Antibody side-chain replacements at the surface of a Streptomyces anti-sigma factor antagonist

The target was an anti-sigma factor antagonist from Streptomyces, or possibly one domain of it. Its site comprised helical surfaces and adjoining loops, mixing hydrophobic, polar and charged side chains. The binder was an antibody Fv.

Target sequence: MSEREPNLDVDVEIRDARTAVLSVAGELDMDTAGRLADHLAEQLGEGRHHLVLDLSALGFMDSSGLNVLIRSVHRAREAGGDLYLAAPNPAVRRILEITGVTTTLPPHDHLAQALAAAGGGR

Starting Fv: VH: EVQLVESGGGLVQPGGSLRLSCAASGFTLSKYVINWVRQAPGKGLEWVSYIGLNDDDIYYADSVKGRFTISRDNAKNSLYLQMNSLRAEDTAVYYCARVGISTDNLELEIHWGQGTLVTVSS VL: DIQLTQSPSSLSASVGDRVTITCQASQDIRNSLNWYQQKPGKAPKLLIYDASKLKTGVPSRFSGSGSGTDFTFTISSLQPEDIATYYCQQLYDLTPWTFGGGTKVEIK

Backbone model:
Amino acid sequence: MSEREPNLDVDVEIRDARTAVLSVAGELDMDTAGRLADHLAEQLGEGRHHLVLDLSALGFMDSSGLNVLIRSVHRAREAGGDLYLAAPNPAVRRILEITGVTTTLPPHDHLAQALAAAGGGR
Amino acid sequence: EVQLVESGGGLVQPGGSLRLSCAASGFTLSKYVINWVRQAPGKGLEWVSYIGLNDDDIYYADSVKGRFTISRDNAKNSLYLQMNSLRAEDTAVYYCARVGISTDNLELEIHWGQGTLVTVSS
Amino acid sequence: DIQLTQSPSSLSASVGDRVTITCQASQDIRNSLNWYQQKPGKAPKLLIYDASKLKTGVPSRFSGSGSGTDFTFTISSLQPEDIATYYCQQLYDLTPWTFGGGTKVEIK
Repeated sequence: MSEREPNLDVDVEIRDARTAVLSVAGELDMDTAGRLADHLAEQLGEGRHHLVLDLSALGFMDSSGLNVLIRSVHRAREAGGDLYLAAPNPAVRRILEITGVTTTLPPHDHLAQALAAAGGGR
Repeated sequence: EVQLVESGGGLVQPGGSLRLSCAASGFTLSKYVINWVRQAPGKGLEWVSYIGLNDDDIYYADSVKGRFTISRDNAKNSLYLQMNSLRAEDTAVYYCARVGISTDNLELEIHWGQGTLVTVSS
Repeated sequence: DIQLTQSPSSLSASVGDRVTITCQASQDIRNSLNWYQQKPGKAPKLLIYDASKLKTGVPSRFSGSGSGTDFTFTISSLQPEDIATYYCQQLYDLTPWTFGGGTKVEIK
């Protein structure tokens, strides 16, 4: 019997008045996707509309996680910003590709590229 | 509307060749991962091939490696499966399939064509 | 590769019966398991994804449960139109896709 602990950690780094980096570790599924959604909504509500999601420590994602990404990019764009994905591992990248999420959210290979894109949106 | 239409099936002798086509409409084929799946008469579903977003992101089932080649023609929005050195065990209905996330309700969806029958018989 | 062992391979049941089909994965696939219905001469139709999520438009008598390695598909009250073959499929590892062997459901 597995423990109740959600298998997701989210670390938020505020870069400036408009930009936050959220580093995600663990797994995004039905049990954990809401936690990421809450962090993203909090940053948007505090005025940071350029949200960089560092996926380098994310090991798994299902449709619940994908739905959070899709809803969040729309919310960020409605607020005049964007959502930027960085550094998914090969397994997560394949999930993004096979589901067609890359048509809306093409990932950056490296965090530095995503940060540059977020800064270019000044 | 997303649609996939397979064609090119028929009767062929062992050792022969056949090229299957999968014509896509309602989406840009080069932006999505496409799979070939086959089903021998009265048997289960068997994955055949995967083509990713890049031309070097291609995988084959062991049973077809070296004999089948997947490719695409972006100008025609079409995918091809070139089948060489055909064997009786390649007799099957061949489907192309695309996974996606519905924009209306964010559900996972899998779009299948109606299939094309390949019969390998002397 | 991830193997899916589906049981039973066939069954017969009466209209109104509860039908249960199982799928066992050779490794932990979390909840990344789909259930398809396939009628003769047709492409597979996705009924349930992520183990338990019912597609819109699929009757509520269909359900799925499980996670990890052990998964169950249930038809709570079998109807004549449910005559089909049912397949589980994992999408945890995408090269290759793997399918269970199928369960042919017939009505007595």

Nothing was measured: the structures were computed, and the effect of each replacement was inferred from a model's assessment of the interface. Each variant was compared with the parent sequence, meaning the best design up to that point. Numbering is sequential along each chain. Binder residues are marked VH or VL, and unmarked residues belong to the target.

1. VH p.Thr103Glu replaced a CDR-H3 threonine that had no steady hold on the target. The predicted effect on affinity was beneficial, and the replacement was kept. The glutamate hydrogen-bonded to His74, probably because its longer side chain brought an acceptor within reach of that helix residue.

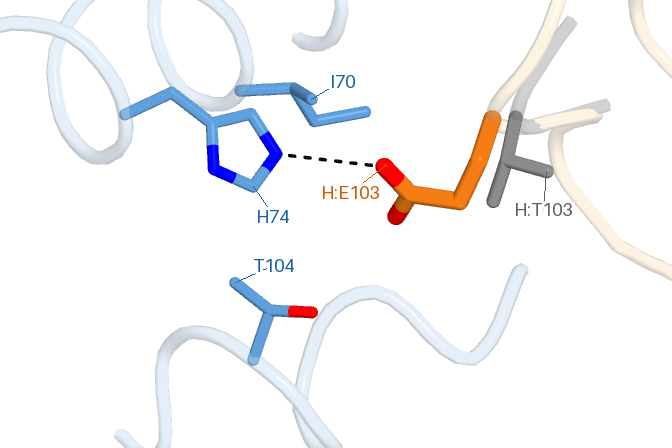
VH p.Thr103Glu is shown with target Ile70, His74 and Thr104, the old side chain in gray, the new one in orange and the target's residues in blue. Dashes in these pictures mark polar contacts in a single prediction; the discussion ignores those that don't recur across predictions.

2. VH p.Asn35Tyr altered a CDR-H1 residue that only grazed Ile98. With it in place, the modelled binder plausibly bound about as well, and the parent sequence stood. The larger ring still merely brushed Ile98, so its bulk apparently added little. VL Trp97 lost its packing on Ile98, and VL Asp28 its salt bridge with Arg4.

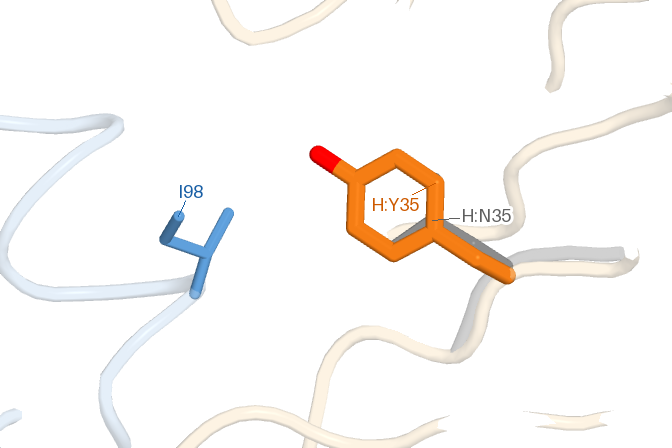
VH p.Asn35Tyr is shown with target Ile98.

3. VH p.Ile101Phe changed a CDR-H3 residue that lay against Ile70 and Thr99 and shared a backbone hydrogen bond with Thr99. Predicted affinity was classed as improved, and this variant became the parent sequence. Phenylalanine kept the backbone bond and spread across Ser63, Leu66, Asn67 and Ile70, suggesting that a broad ring suited this helix face. VH Glu103 also settled against Ile70 and His74 and hydrogen-bonded to Thr104, although the VL Asp28 salt bridge was lost.

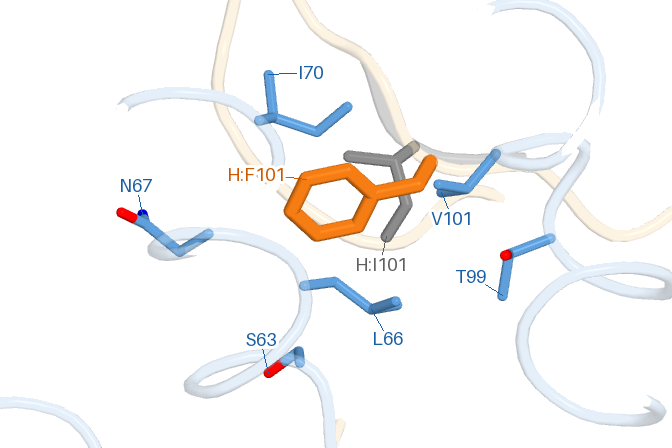
VH p.Ile101Phe is shown with target Ser63, Leu66, Asn67, Ile70, Thr99 and Val101.

4. VH p.Val33Leu lengthened a CDR-H1 side chain that rested on Glu97 and Ile98. The variant was expected to bind less tightly than the parent sequence and was dropped. Leucine additionally reached Arg94, while VH Tyr59 lost its hydrogen bond to that arginine. The extra length may have crowded a spot that valine already fitted.

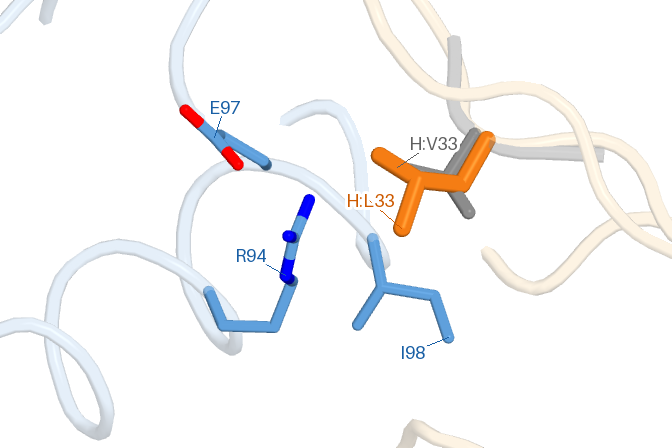
VH p.Val33Leu is shown with target Arg94, Glu97 and Ile98.

5. VH p.Phe101Thr exchanged the ring covering Ser63, Leu66, Asn67 and Ile70 for a small polar side chain. Placed in the parent sequence, it shifted predicted binding very unfavorably and was discarded. The complex could not be modelled with confidence, so no new contacts could be assigned. Threonine presumably offered too little nonpolar surface.

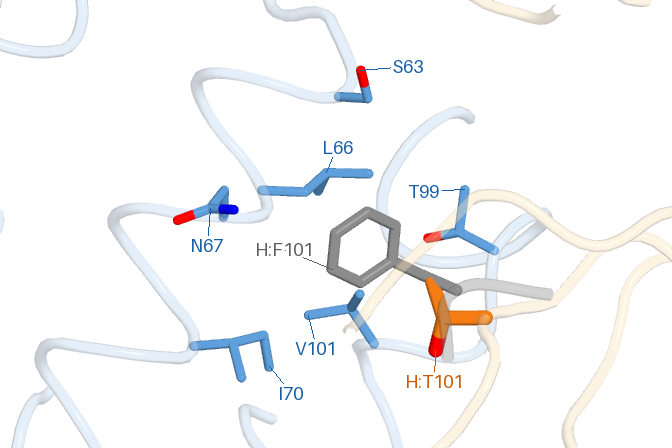
The VH p.Phe101Thr variant is laid onto the earlier design's pose, with target Ser63, Leu66, Asn67, Ile70, Thr99 and Val101.

6. VL p.Asn31Asp put an acid in CDR-L1 where asparagine hydrogen-bonded to Asp62. Computed affinity seemed about the same, and the parent sequence was retained. Aspartate lay against Asp62 without the hydrogen bond, bringing like charges together. The contacts did not explain why this was tolerated.

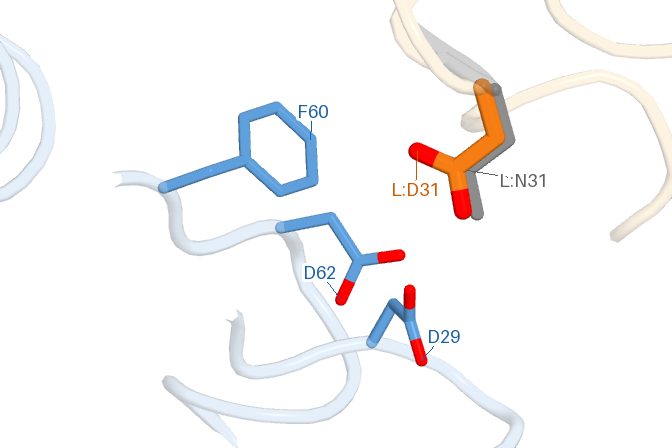
VL p.Asn31Asp is shown with target Asp29, Phe60 and Asp62.

7. VH p.Glu103Asp shortened the acid that touched Ile70 and hydrogen-bonded to His74 and Thr104. The predicted effect on affinity was severely detrimental, so glutamate stayed. No reliable binding arrangement emerged. Charge alone appeared insufficient, perhaps because aspartate, one methylene shorter, could not reach the same partners.

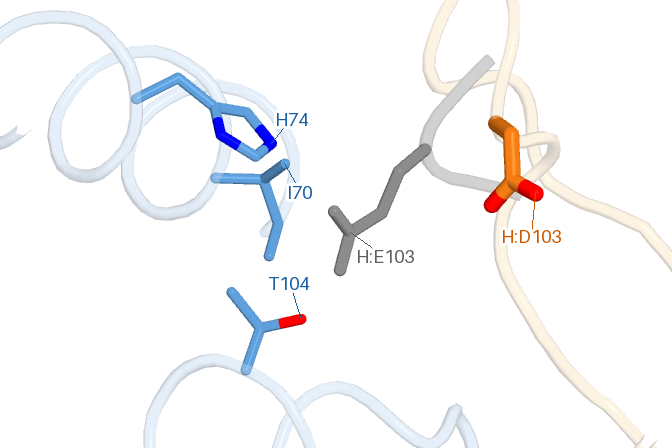
VH p.Glu103Asp is shown with target Ile70, His74 and Thr104.

8. VH p.Lys31His and VL p.Trp97Val came together, replacing a CDR-H1 lysine that leaned on the target's Thr103 and a CDR-L3 tryptophan that touched Ile98. With both in place, modelled binding was plausibly unchanged, and neither was kept. Histidine skimmed the target's Thr102 and Thr103, while valine made no lasting contact. Both original contacts may have been peripheral, though the effects were not separated.

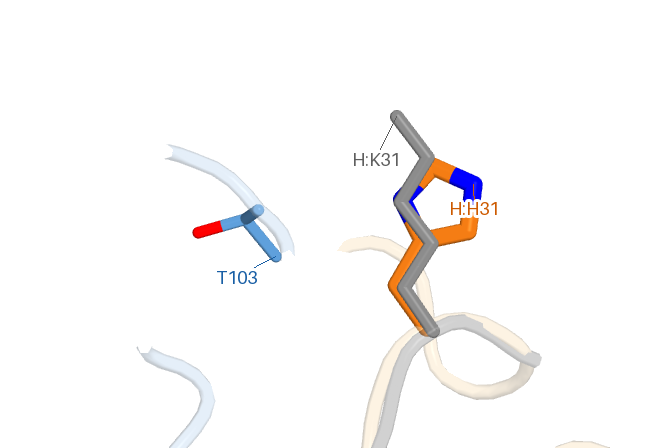
VH p.Lys31His is shown with target Thr103.

9. VH p.Leu108Gly removed a CDR-H3 side chain that made only glancing contact with Thr99. Predicted affinity was classed as badly compromised, and leucine remained. Glycine had no steady target contact. VH Phe101 left Asn67 and Ile70 for Thr99, and VH Glu103 also came off Ile70. New contacts from VH Tyr50 to Arg94 and VL Arg30 to Asp29 did not compensate. Leucine probably braced the loop in a shape that flexible glycine could not hold.

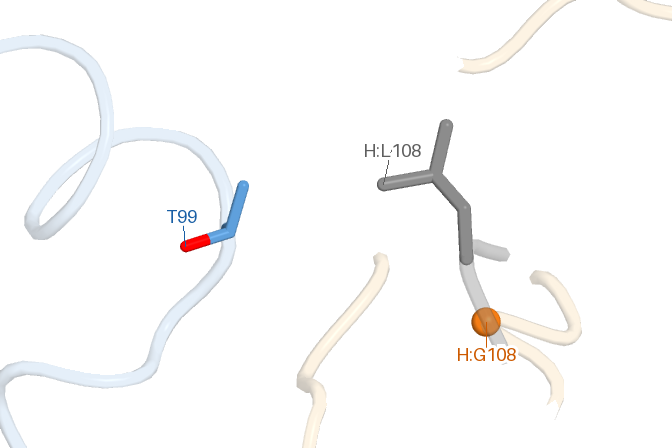
VH p.Leu108Gly is shown with target Thr99.

10. VH p.Glu103Arg reversed the charge of the residue that engaged Ile70, His74 and Thr104. The variant was expected to bind far less tightly than the parent sequence and was set aside. Arginine hydrogen-bonded to the target's Thr103 and Thr104 but left Ile70 and His74. Its donor-rich, positive tip was probably a poor substitute for a carboxylate beside the histidine.

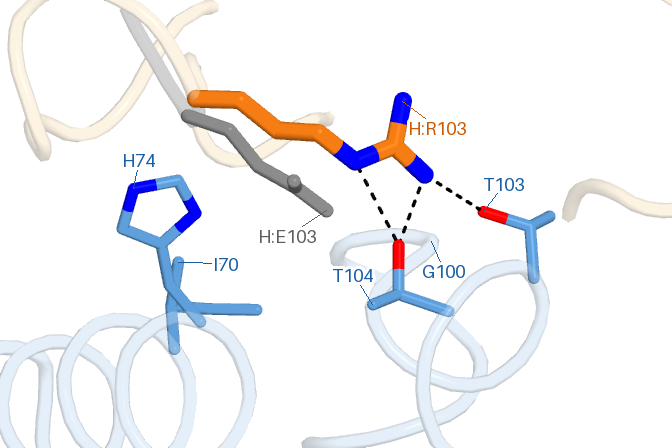
VH p.Glu103Arg is shown with target Ile70, His74, Gly100, Thr103 and Thr104.

11. VH p.Ser102Asp and VL p.Ser32Arg replaced a CDR-H3 serine with no steady target contact and a CDR-L1 serine that brushed Phe60. Together they shifted predicted binding favorably, and both entered the parent sequence. The aspartate stayed clear of the target, the arginine lay against Phe60 and Asp62, and VH Phe101 lost touch with Ser63. A long, positive side chain plausibly suited this aromatic and acidic loop, but neither replacement could be credited alone.

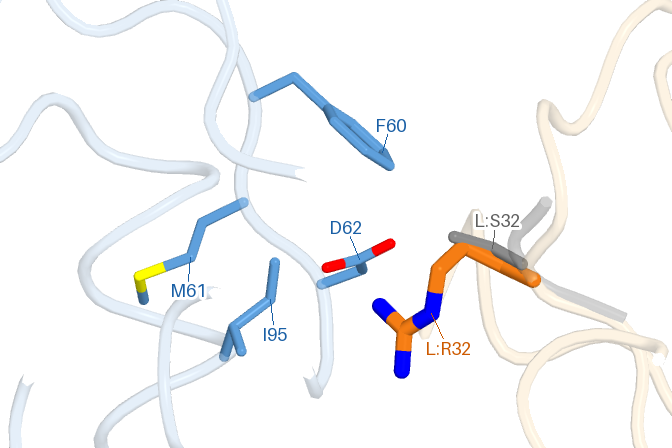
VL p.Ser32Arg is shown with target Phe60, Met61, Asp62 and Ile95.

12. VH p.Leu106Asn and VL p.Asn31Lys changed a CDR-H3 leucine resting on Asn67, Ile70 and Arg71, and the asparagine bonded to Asp62. Computed affinity seemed far lower than that of the parent sequence, and both were dropped. VH Asn106 hydrogen-bonded to the Asn67 backbone but abandoned Ile70 and Arg71. VL Lys31 only grazed Met30, and VH Tyr59 lost its bond to Arg94. Reduced nonpolar cover on Ile70 was a plausible cause, though the lysine may have contributed.

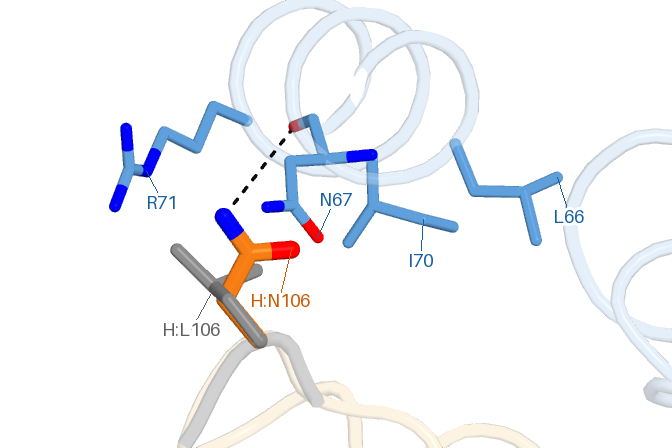
VH p.Leu106Asn is shown with target Leu66, Asn67, Ile70 and Arg71.

13. VL p.Arg32Tyr put a ring where arginine lay against Phe60 and Asp62. The predicted effect on affinity was detrimental, so arginine stayed. Tyrosine kept both contacts, reached Ile95 and hydrogen-bonded to the Met61 backbone, but VL Tyr92 came away from Phe60. That loss, or the missing positive charge near Asp62, may have outweighed the gains.

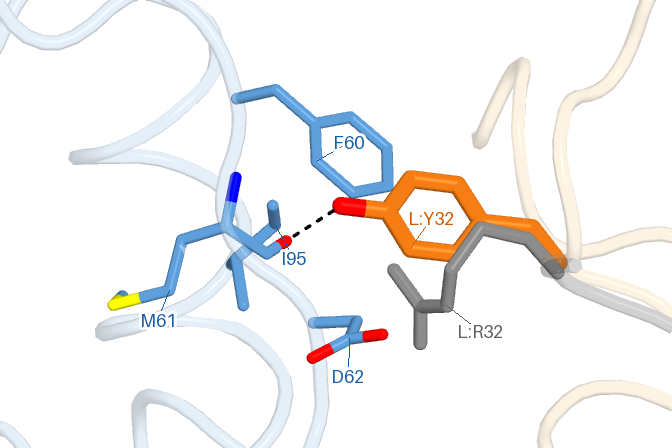
VL p.Arg32Tyr is shown with target Phe60, Met61, Asp62 and Ile95.

14. VH p.Phe101Trp enlarged the ring that now sat on the target's Leu66, Asn67, Ile70 and Val101. With it in place, the modelled binder plausibly bound less well, and phenylalanine was retained. Tryptophan preserved the backbone bond to Thr99 and touched Ser63 but lost Ile70, suggesting that it was too large to sit the same way.

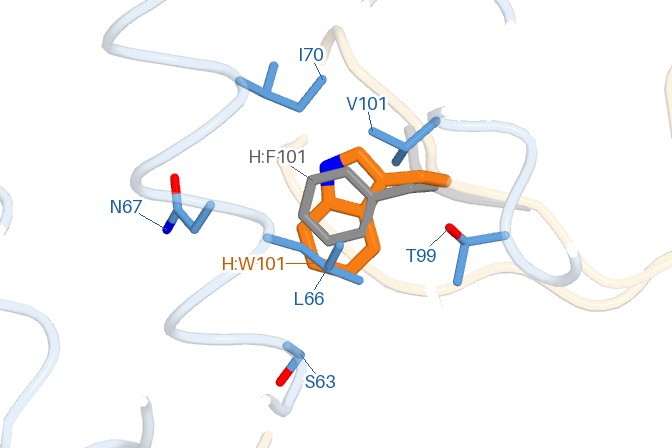
VH p.Phe101Trp is shown with target Ser63, Leu66, Asn67, Ile70, Thr99 and Val101.

15. VH p.Glu103Ser shrank the side chain that touched Ile70 and hydrogen-bonded to His74 and Thr104. Predicted affinity was classed as compromised, and the parent sequence stood. Serine scarcely met Ile70 and His74 and made neither hydrogen bond, again suggesting a need for reach.

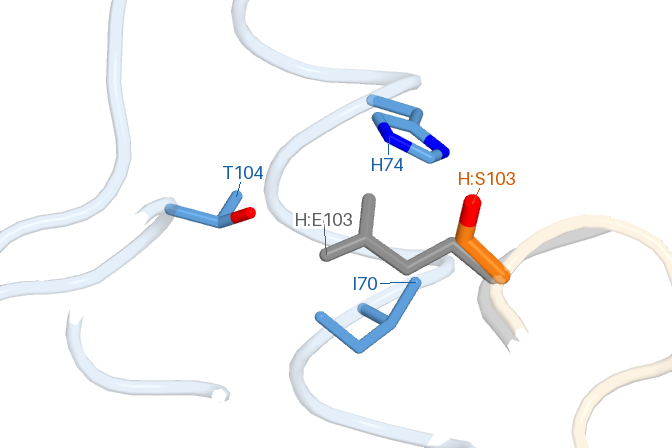
VH p.Glu103Ser is shown with target Ile70, His74 and Thr104.

16. VH p.Val99Ala and VH p.Ile110Phe changed a CDR-H3 valine touching Ile98 and Thr99 and an isoleucine in the same loop with no steady target contact. The variant was expected to bind more tightly than the parent sequence, and both were kept. Alanine retained only Ile98, and phenylalanine stayed off the target. VH Tyr50 gained packing on Arg94 and Ile98, and VL Asn31 on Asp62, while VH Tyr59 lost its bond to Arg94. The pair may have reseated the Fv, but their separate roles were unresolved.

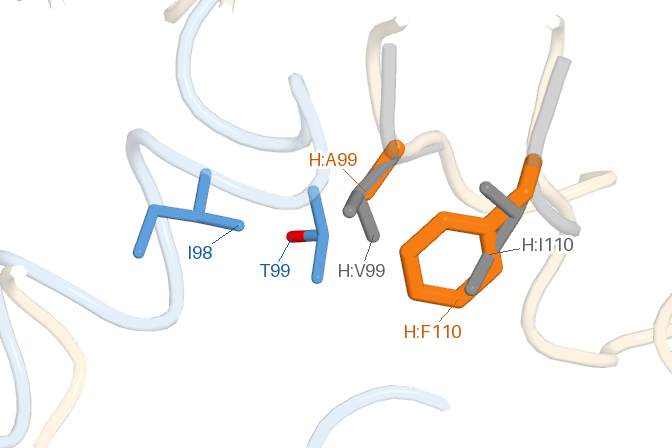
VH p.Val99Ala and VH p.Ile110Phe are shown with target Ile98 and Thr99.

The best design overall carried VH p.Val99Ala, p.Ile101Phe, p.Ser102Asp, p.Thr103Glu and p.Ile110Phe, plus VL p.Ser32Arg. It was predicted to bind far better than the starting Fv, with a confidently modelled interface.

Final Fv: VH: EVQLVESGGGLVQPGGSLRLSCAASGFTLSKYVINWVRQAPGKGLEWVSYIGLNDDDIYYADSVKGRFTISRDNAKNSLYLQMNSLRAEDTAVYYCARAGFDEDNLELEFHWGQGTLVTVSS VL: DIQLTQSPSSLSASVGDRVTITCQASQDIRNRLNWYQQKPGKAPKLLIYDASKLKTGVPSRFSGSGSGTDFTFTISSLQPEDIATYYCQQLYDLTPWTFGGGTKVEIK

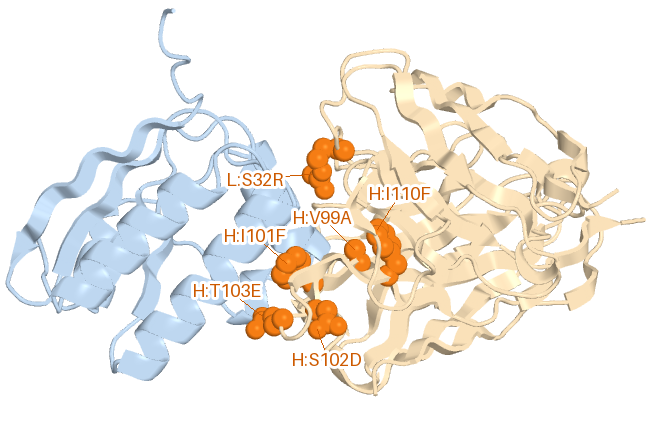
The whole final complex is shown with the target pale blue, the binder pale orange and the side chains that differ from the start as orange spheres.

Against this target, the predictions favored a CDR-H3 that covered the helix around Ile70. That meant phenylalanine at VH 101, glutamate at VH 103 to reach His74 and Thr104, and probably leucines at VH 106 for packing and VH 108 for loop support. Near Ile98 they favored compact side chains: valine at VH 33, and alanine at VH 99 when paired with VH Phe110. At Phe60 and Asp62 they favored arginine at VL 32, introduced alongside VH Asp102. Salt bridges from VH Asp57 to Arg94 and VL Arg30 to Glu27 persisted, as did hydrogen bonds from VL Asp50 and VL Lys53 to Ser63, though none was tested directly.

The predictions disfavored a small polar or oversized residue at VH 101, a shortened or positive one at VH 103, glycine at VH 108, leucine at VH 33 and tyrosine at VL 32. Extra contacts did not reliably help when they displaced existing ones, especially on Ile70.